# Side-chain changes in an antibody Fv against a bacterial DUF6434 protein

The target is a bacterial DUF6434 domain-containing protein: MAGRITPMSMVMTMADKRDWHSDPITSDTLIDGGYKTTQNVRRFFKAQIGDHFKFDRAFMAWMKSRQGATMGDAVREWCAREAGK

The starting Fv, with its heavy chain (HC) and light chain (LC) each numbered sequentially: VH: EVQLVQSGAEVKKPGASVKVSCKASGYDITYVDLHWVRQAPGQGLEWIGGILGANGNTVYRRKFQGRVTMTADTSTSTVYMELSSLRSEDTAVYYCARELFVHPFDVWGQGTLVTVSS VL: DVQVTQSPSSLSASVGDRVTITCRSSQSVPVYNGITGLSWYLHKPGKAPQLLIYEASNLASGVPDRFSGSGSGTDFTLTISSLQPEDFATYYCMQLQGTTYTFGQGTKVEIK

This is the structural model for those sequences.
């Protein structure tokens, strides 16, 4: 659902804690300061992109630098990097 | 290869309910959206609604609100659509489709014919 | 509710012809972060629909480059530059508005 947003009453602030190991990840999920590259995160990207998805150091660094972006933004960024190769 | 495999054809009487399943073979639906689209005889495609695999949140087209229920079972990678209070106008082929963030409706099920007749 | 109208409702053309189908929305199609929620599908009887174009102008994987999409706001176009025998089908545009999708009524393309 391109452009779909969780209802505003459910929008999480940057102060909310997320468990990156177990909390559901959607395209609207915000990358927060506690972000970790977990198996749950890998499963999200593989579902959205396909089994060929792999982290590299550049993309891992991008993820850590993009607090406040959505996981959908991350999917688009990875796809853009893949296309530029 | 991702495939969406739907349950078989159904024949129902007016006033009954129908529940159609859509299984994502070898694929985890937790992280994607699944949608239902129908086509009545001689008509175009009509979007019914969608469900978010991660938490079961749903969105329905207004005309179906109150008659349709969509659910997801992530343990079996299966989504369901139940349509109640069936009328003859509900006779259609019902499709499920996957939505990714980048690509809307890139993979479709084979379709399930639902016939509502006296 | 948004109304989405395609033109023409049907057409006949020969192999090799350039075919143009339009999709008009009663409300402007939103643009979110440069993304236009407008897509095109091909549908043949007895088969599932197939995604052709997403985000108004991007070809889906495996779709031949004779297909192209363009447009913005309320008016969008699907073009088939040189019609092939396998292209006879019904074509649908689909618009995202808020959280809901709306299909156009369809355009049936028949080969003479």
């Amino acid at each position: 659902m391109a452009g779909r947003i969780t209802p505003m009453s459910m929008v999480m602030t940057m102060a909310d804690k997320r468990d990156w190991h177990s909390d559901p990840i959607t395209s609207d999920t915000l990358i927060d300061g506690g972000y970790k590259t977990t198996q749950n995160v890998r499963r999200f990207f593989k579902a959205q992109i396909g089994d060929h998805f792999k982290f590299d150091r550049a993309f891992m660094a991008w993820m850590k630098s993009r607090q406040g972006a959505t996981m959908g933004d991350a999917v688009r960024e990875w796809c853009a990097r893949e296309a530029g190769k | 290869e991702v495939q969406l495999v739907q349950s078989g054809a159904e024949v129902k009487k007016p006033g009954a309910s129908v529940k159609v399943s859509c299984k994502a073979s070898g694929y985890d639906i937790t992280y994607v959206d699944l949608h239902w689209v129908r086509q009545a005889p001689g008509q175009g495609l009509e979007w019914i609604g969608g469900i978010l695999g991660a938490n079961g949140n749903t969105v329905y087209r207004r005309k179906f609100q109150g008659r349709v229920t969509m659910t997801a079972d992530t343990s079996t990678s299966t989504v369901y659509m139940e349509l109640s209070s069936l009328r003859s106008e509900d006779t259609a082929v019902y499709y499920c489709a996957r939505e990714l963030f980048v690509h809307p409706f890139d993979v479709w099920g084979q379709g399930t014919l639902v016939t509502v007749s006296s | 509710d948004v109304q989405v109208t395609q033109s023409p409702s049907s057409l006949s053309a020969s192999v090799g012809d350039r075919v143009t189908i339009t999709c008009r929305s009663s409300q402007s199609v939103p643009v979110y972060n440069g993304i236009t929620g407008l897509s095109w599908y091909l549908h043949k009887p007895g088969k599932a629909p197939q995604l052709l174009i997403y985000e108004a102008s991007n070809l889906a994987s495996g779709v031949p480059d004779r297909f192209s999409g363009s447009g913005s706001g309320t008016d969008f176009t699907l073009t088939i530059s040189s019609l092939q025998p396998e292209d006879f089908a019904t074509y649908y545009c689909m618009q995202l508005q808020g959280t809901t999708y709306t299909f156009g009524q369809g355009t049936k393309v028949e080969i003479k």

All structures and effects on binding described here come from a prediction model, not from laboratory measurement.

## The heavy-chain loops and the target's helices

The first trial takes the starting design as the template and makes two changes, HC Y31V and HC L100T. HC Tyr31, in CDR-H1, lies against the target's Arg43, Phe44 and Ala47 and hydrogen bonds to Asn40 and Arg43, while its backbone bonds to Gln48. HC Leu100, in CDR-H3, rests on that same Gln48.

This variant is predicted to bind far worse, and the model cannot place it reliably on the target. Both new side chains are short and branch near the backbone, so they probably fail to cover this helical surface. The pair does not tell us how much each change costs.

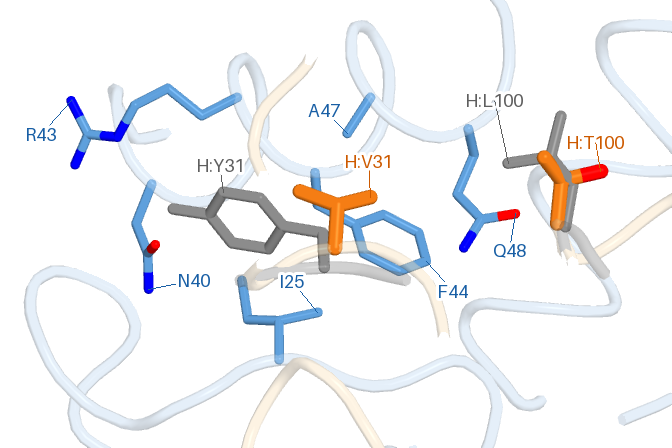
HC Y31V and L100T laid onto the template's pose, with old side chains in gray, new ones in orange, and target residues including Asn40, Arg43, Phe44 and Gln48 in blue. Here and below, any dashes link polar atoms that lie close in one sampled model; the text follows the consensus of the predictions, so the two can differ.

The next trial, HC V102G, removes a CDR-H3 side chain that only grazes the target's Val75. The predicted consequence for complex formation is a loss, with no dependable binding geometry. Even a light hydrophobic contact may be useful here, or glycine may make the loop too flexible.

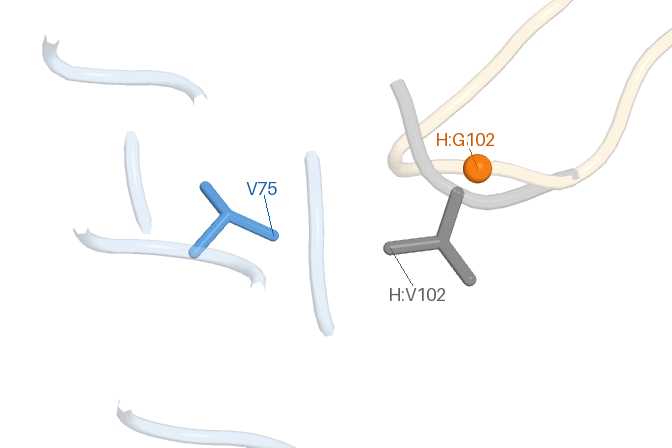
HC V102G laid onto the template's pose, beside target Val75.

HC V32M lengthens a CDR-H1 residue in faint contact with the target's Ala47 and Gln48. Should the binder carry it, affinity is expected to fall. The modelled complex is too uncertain to read contacts from, but methionine may need more room than the compact valine leaves.

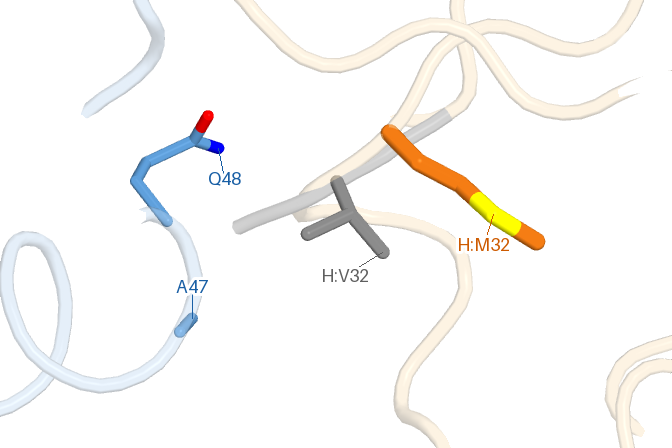
HC V32M with target Ala47 and Gln48.

HC L100N replaces the leucine resting on target Gln48 with a polar residue of similar size. Here the prediction is weaker binding, and no clear arrangement emerges. An amide might seem a natural partner for glutamine, but the position appears to prefer leucine's nonpolar surface.

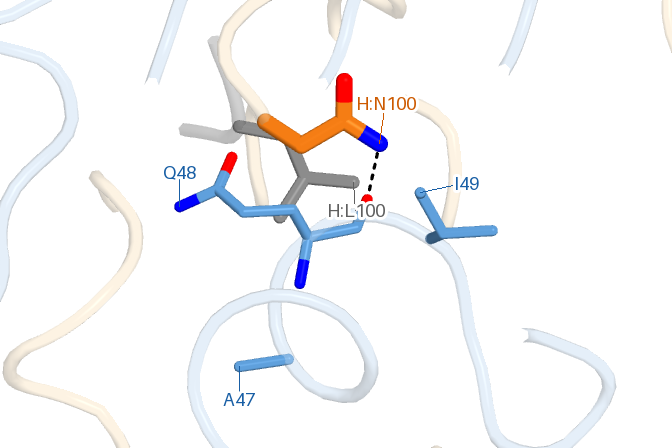
HC L100N with target Ala47, Gln48 and Ile49.

HC L100Y exchanges the same leucine, still against target Gln48, for a large aromatic residue. The computed effect on binding is a loss, again without a trustworthy placement. Taken with the asparagine result, this suggests that shape matters as well as polarity, since a flat, rigid ring cannot fill a space as leucine does.

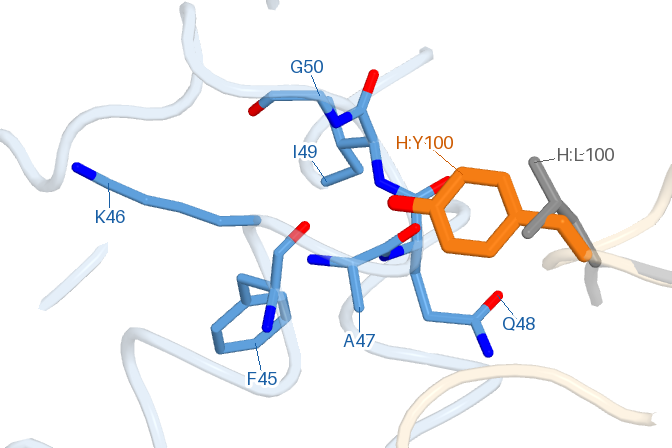
HC L100Y laid onto the template's pose, along target residues Phe45 to Gly50.

## CDR-H2 beside the target's Thr26

HC L52Q puts an amide in place of a leucine that leans on Thr26, in a target loop. With this change, predicted affinity rises sharply, and the variant becomes the template.

HC Gln52 still lies against Thr26, and elsewhere HC Phe101 loses its contact with target Arg76. These contacts do not explain so large a gain. One possibility is that glutamine suits the polar surroundings of a threonine better than leucine does.

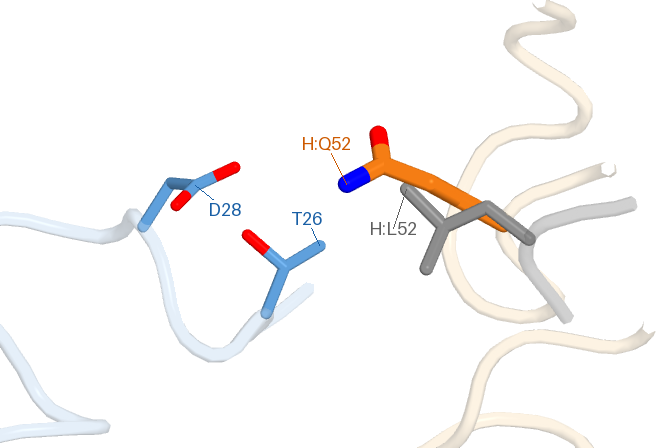
HC L52Q with target Thr26 and Asp28.

## Aromatic side chains and CDR-L1

This trial combines HC F101M with LC N33G. In the template, HC Phe101 sits against the target's Ser27 and Gly72 and makes a backbone hydrogen bond to Gln48. LC Asn33 hydrogen bonds to target Asp73.

The variant is modelled as a weaker binder. HC Met101 keeps the backbone bond and the Gly72 contact, leaves Ser27, and reaches the target's Met1, Val75 and Arg76, while LC Gly33 makes no lasting contact. The loss could come from the missing ring, the missing bond to Asp73, or both. Notice that touching more of the target does not guarantee a better result.

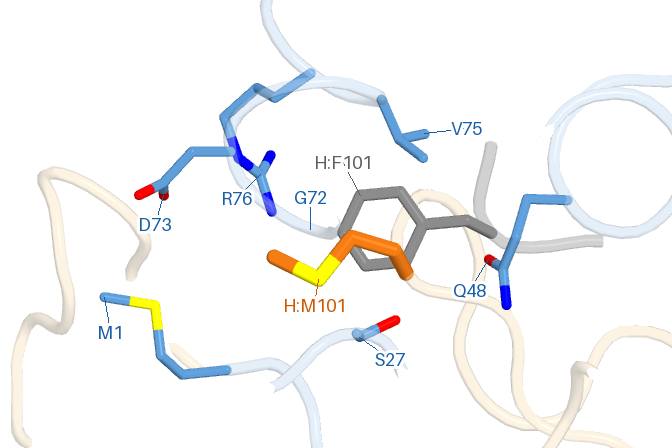
HC F101M among target Met1, Ser27, Gln48, Gly72, Val75 and Arg76.

HC Y31Q and LC Y32T replace two tyrosines at once. HC Tyr31 bonds to the target's Asn40 and Gln48 and covers Arg43, Phe44 and Ala47, whereas LC Tyr32 has no consistent partner on the target.

For complex formation, the prediction is a large loss, and the model settles on no reliable pose. The heavy-chain change is the likelier cause, because glutamine can form hydrogen bonds but offers no broad ring face. A contribution from the light-chain change cannot be excluded.

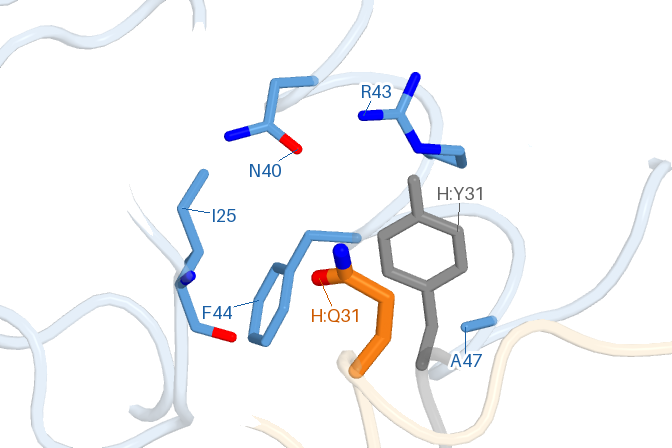
HC Y31Q with target Ile25, Asn40, Arg43, Phe44 and Ala47.

HC F101K puts a flexible, positively charged chain where the ring meets the target's Ser27 and Gly72. Should the binder carry this lysine, its affinity is expected to drop steeply. There is no dependable structure to inspect, but burying a charge costs favorable interactions with water, and the nearby target Arg76 may add repulsion.

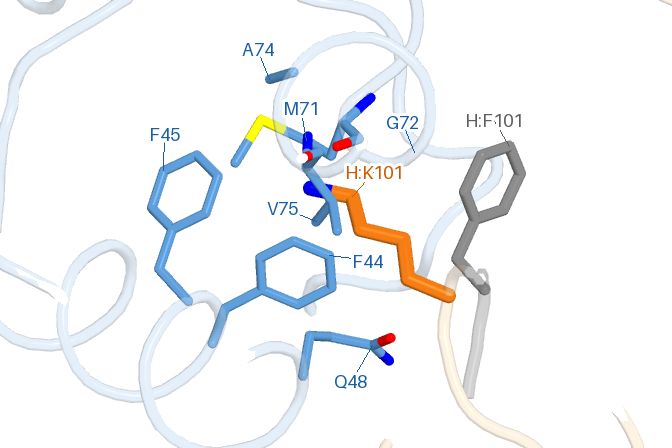
HC F101K laid onto the template's pose, near target Phe44, Phe45, Gln48, Gly72 and Val75.

LC G37R adds a long, charged side chain at a CDR-L1 position that has no regular contact with the target. This variant is predicted to bind better and becomes the template, which now holds HC L52Q and LC G37R.

LC Arg37 makes no persistent target contact in this model either, although HC Val102 now rests against target Arg76. The benefit may be indirect, perhaps through support of the neighboring CDR-H3, but the contacts leave the cause open.

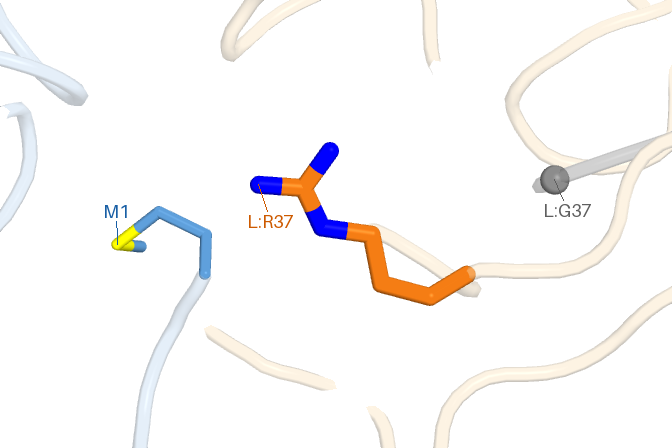
LC G37R with target Met1.

## Around the target's Ile25 and N-terminus

HC A54I enlarges a CDR-H2 alanine that brushes the target loop formed by Pro24, Ile25 and Thr26. The computed consequence for binding is a large loss.

HC Ile54 presses on Pro24 and Ile25, and HC Val102 gains contact with target Val75. Added contacts alone do not account for the result. Plausibly, alanine already fills the available gap, and a branched side chain strains the fit.

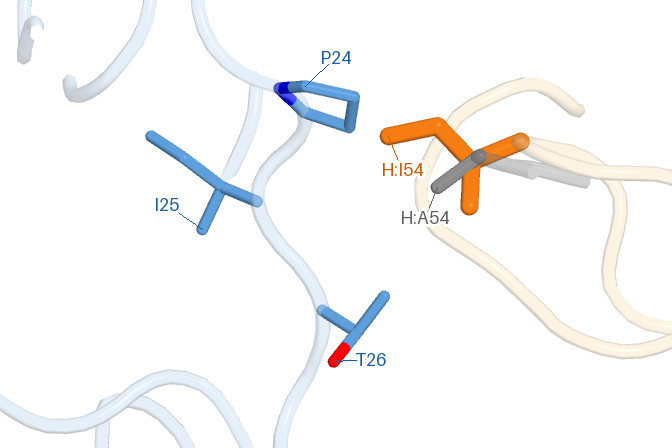
HC A54I beside target Pro24, Ile25 and Thr26.

The next trial pairs HC T30R with HC V102I. HC Thr30 is just within reach of target Ile25, and HC Val102 lies against target Arg76. With both changes, affinity is predicted to rise, and both pass into the template.

HC Ile102 now spans the target's Val75 and Arg76. HC Arg30 sits close to target Arg43, another positive charge, and HC Tyr27 loses both its packing and its hydrogen bond to target Ala47. The extra carbon of isoleucine is the easier benefit to rationalize, but neither change is tested alone, so the gain belongs to the pair.

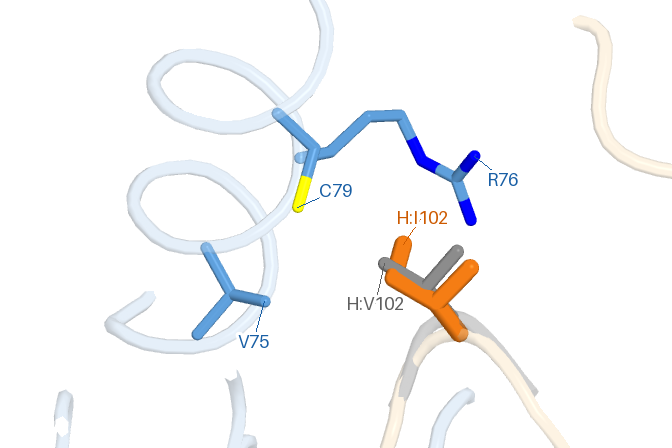
HC V102I with target Val75, Arg76 and Cys79.

HC H35F replaces a histidine that lightly meets the target's Met1. The model has this variant binding less well, and HC Phe35 holds no stable contact with the target. Histidine's smaller, polar ring may help organize the site around the target's N-terminus in a way that phenylalanine cannot.

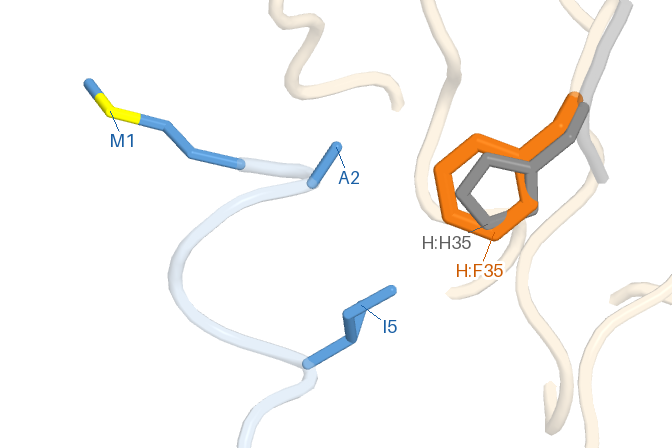
HC H35F with target Met1, Ala2 and Ile5.

## The helical surfaces around the target's Arg76 and Gln48

HC I102F puts an aromatic ring in place of the isoleucine that spans the target's Val75 and Arg76. The predicted effect on complex formation is a heavy loss.

HC Phe102 keeps Val75 and reaches target Cys79 but gives up Arg76, while HC Phe101 gains contact with Val75. The ring is probably too large to sit where isoleucine does, and its extra hydrophobic surface does not seem to compensate.

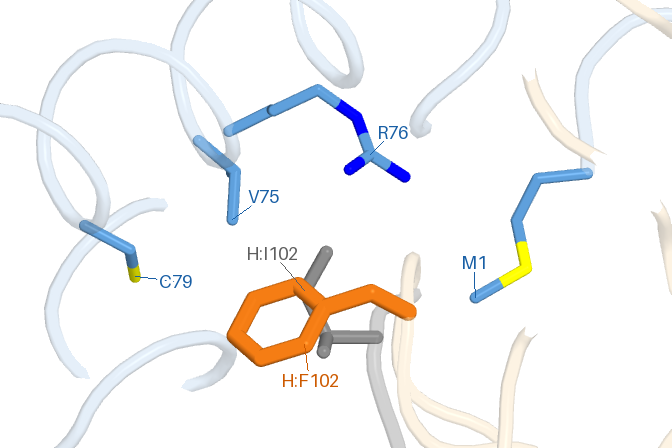
HC I102F with target Met1, Val75, Arg76 and Cys79.

HC F101Y comes together with LC L96I. In the current template, HC Phe101 contacts the target's Ala2, Ser27, Gly72 and Arg76 and keeps its backbone bond to Gln48. LC Leu96, in CDR-L3, skims the target's Ala2 and Gly3.

Should the binder carry both changes, its predicted affinity holds about steady, and the template is kept as it is. HC Tyr101 preserves all of those contacts except Ala2, LC Ile96 has no steady partner, and HC Ile102 picks up target Cys79. Unless the two changes offset each other, the site appears to tolerate a hydroxyl as long as the ring remains.

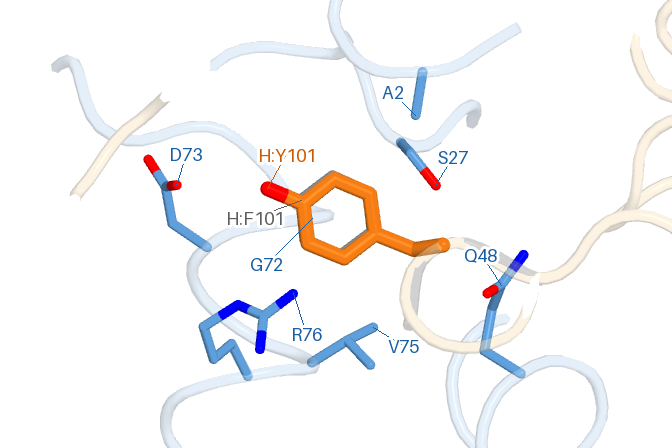
HC F101Y among target Ala2, Ser27, Gln48, Gly72 and Arg76.

HC L100F swaps the leucine on target Gln48 for a nonpolar ring. This variant is predicted to bind much more weakly, and its position on the target is uncertain. Because phenylalanine and tyrosine both lose to leucine, albeit in different templates, the ring's bulk is a likelier problem than tyrosine's hydroxyl.

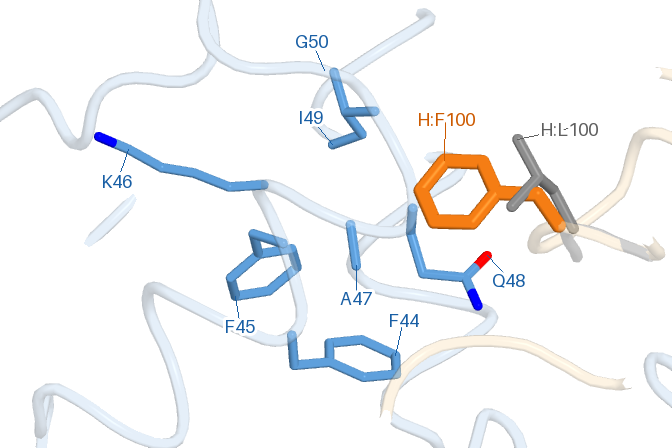
HC L100F laid onto the template's pose, along target residues Phe44 to Gly50.

HC I102T makes the residue on the target's Val75 and Arg76 smaller and more polar while keeping its branch. The modelled consequence for binding is a loss. HC Thr102 stays against Arg76 but no longer reaches Val75. Together with the glycine and phenylalanine results, this points to a site suited to a medium-sized aliphatic side chain.

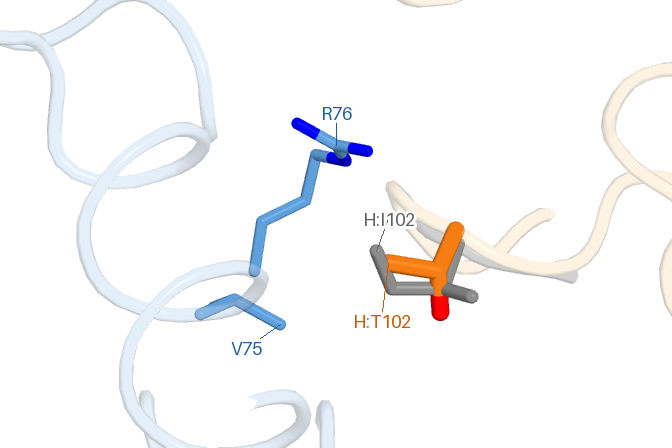
HC I102T with target Val75 and Arg76.

HC Y31M replaces the tyrosine that hydrogen bonds to target Asn40 and lies across Arg43, Phe44 and Ala47. With methionine here, affinity is expected to fall a long way.

HC Met31 retains the packing and the backbone bond to target Gln48, but the bond to Asn40 is gone. This single change shows that the position matters in its own right. Tyrosine probably suits it by combining a rigid, flat face with a well-placed hydroxyl, a combination that valine, glutamine and methionine all lack.

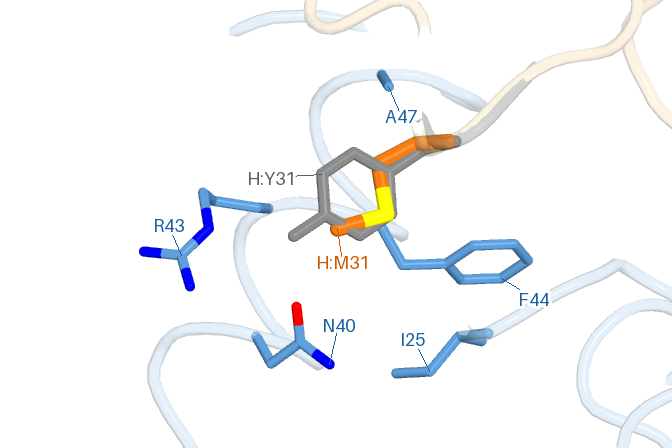
HC Y31M with target Ile25, Asn40, Arg43, Phe44 and Ala47.

## The interface as a whole

The best design of the series carries HC T30R, HC L52Q, HC V102I and LC G37R, and it is predicted to bind far better than the start.

Its sequence is: VH: EVQLVQSGAEVKKPGASVKVSCKASGYDIRYVDLHWVRQAPGQGLEWIGGIQGANGNTVYRRKFQGRVTMTADTSTSTVYMELSSLRSEDTAVYYCARELFIHPFDVWGQGTLVTVSS VL: DVQVTQSPSSLSASVGDRVTITCRSSQSVPVYNGITRLSWYLHKPGKAPQLLIYEASNLASGVPDRFSGSGSGTDFTLTISSLQPEDFATYYCMQLQGTTYTFGQGTKVEIK

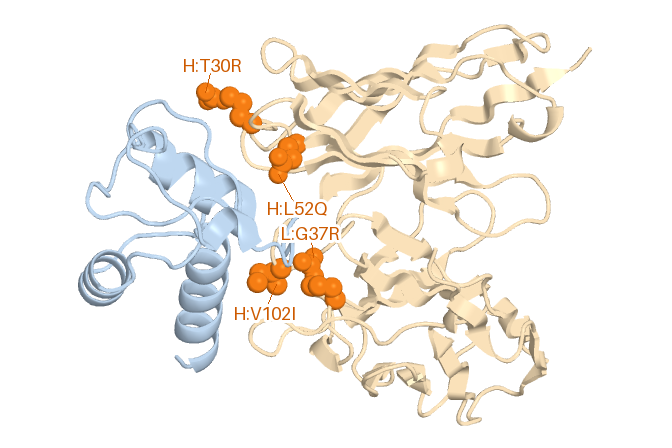
The whole final complex, with the target in pale blue, the binder in pale orange, and side chains that differ from the start as orange spheres.

This interface is modelled with confidence. HC Gln52 now lies against the target's Met1, as do HC Asp33 and HC Val59. HC Glu99 hydrogen bonds to the backbone of the target's Met1 and Ala2, and HC Asp33 and LC Arg37 also bond to the Ala2 backbone. Target Arg76 rests against LC Ile35 and forms a salt bridge with LC Glu55. The acidic residues look useful, although no trial changes them.

Along the target's helix from Asn40 to Gln48, the predictions favor tyrosine at HC 31, a compact valine at HC 32 and leucine at HC 100. Toward the target's Gly72, Val75 and Arg76, they favor an aromatic ring at HC 101 and a medium aliphatic residue such as isoleucine at HC 102. Near the target's loops, they prefer glutamine to leucine at HC 52, a small residue at HC 54, histidine to phenylalanine at HC 35, and arginine to glycine at LC 37.

They argue against replacing HC Tyr31, placing a positive charge at HC 101, putting rings or small polar residues at HC 100 or HC 102, and adding bulk at HC 32 or HC 54. On this target, predicted binding seems to depend more on matching each site's size and polarity than on adding contacts.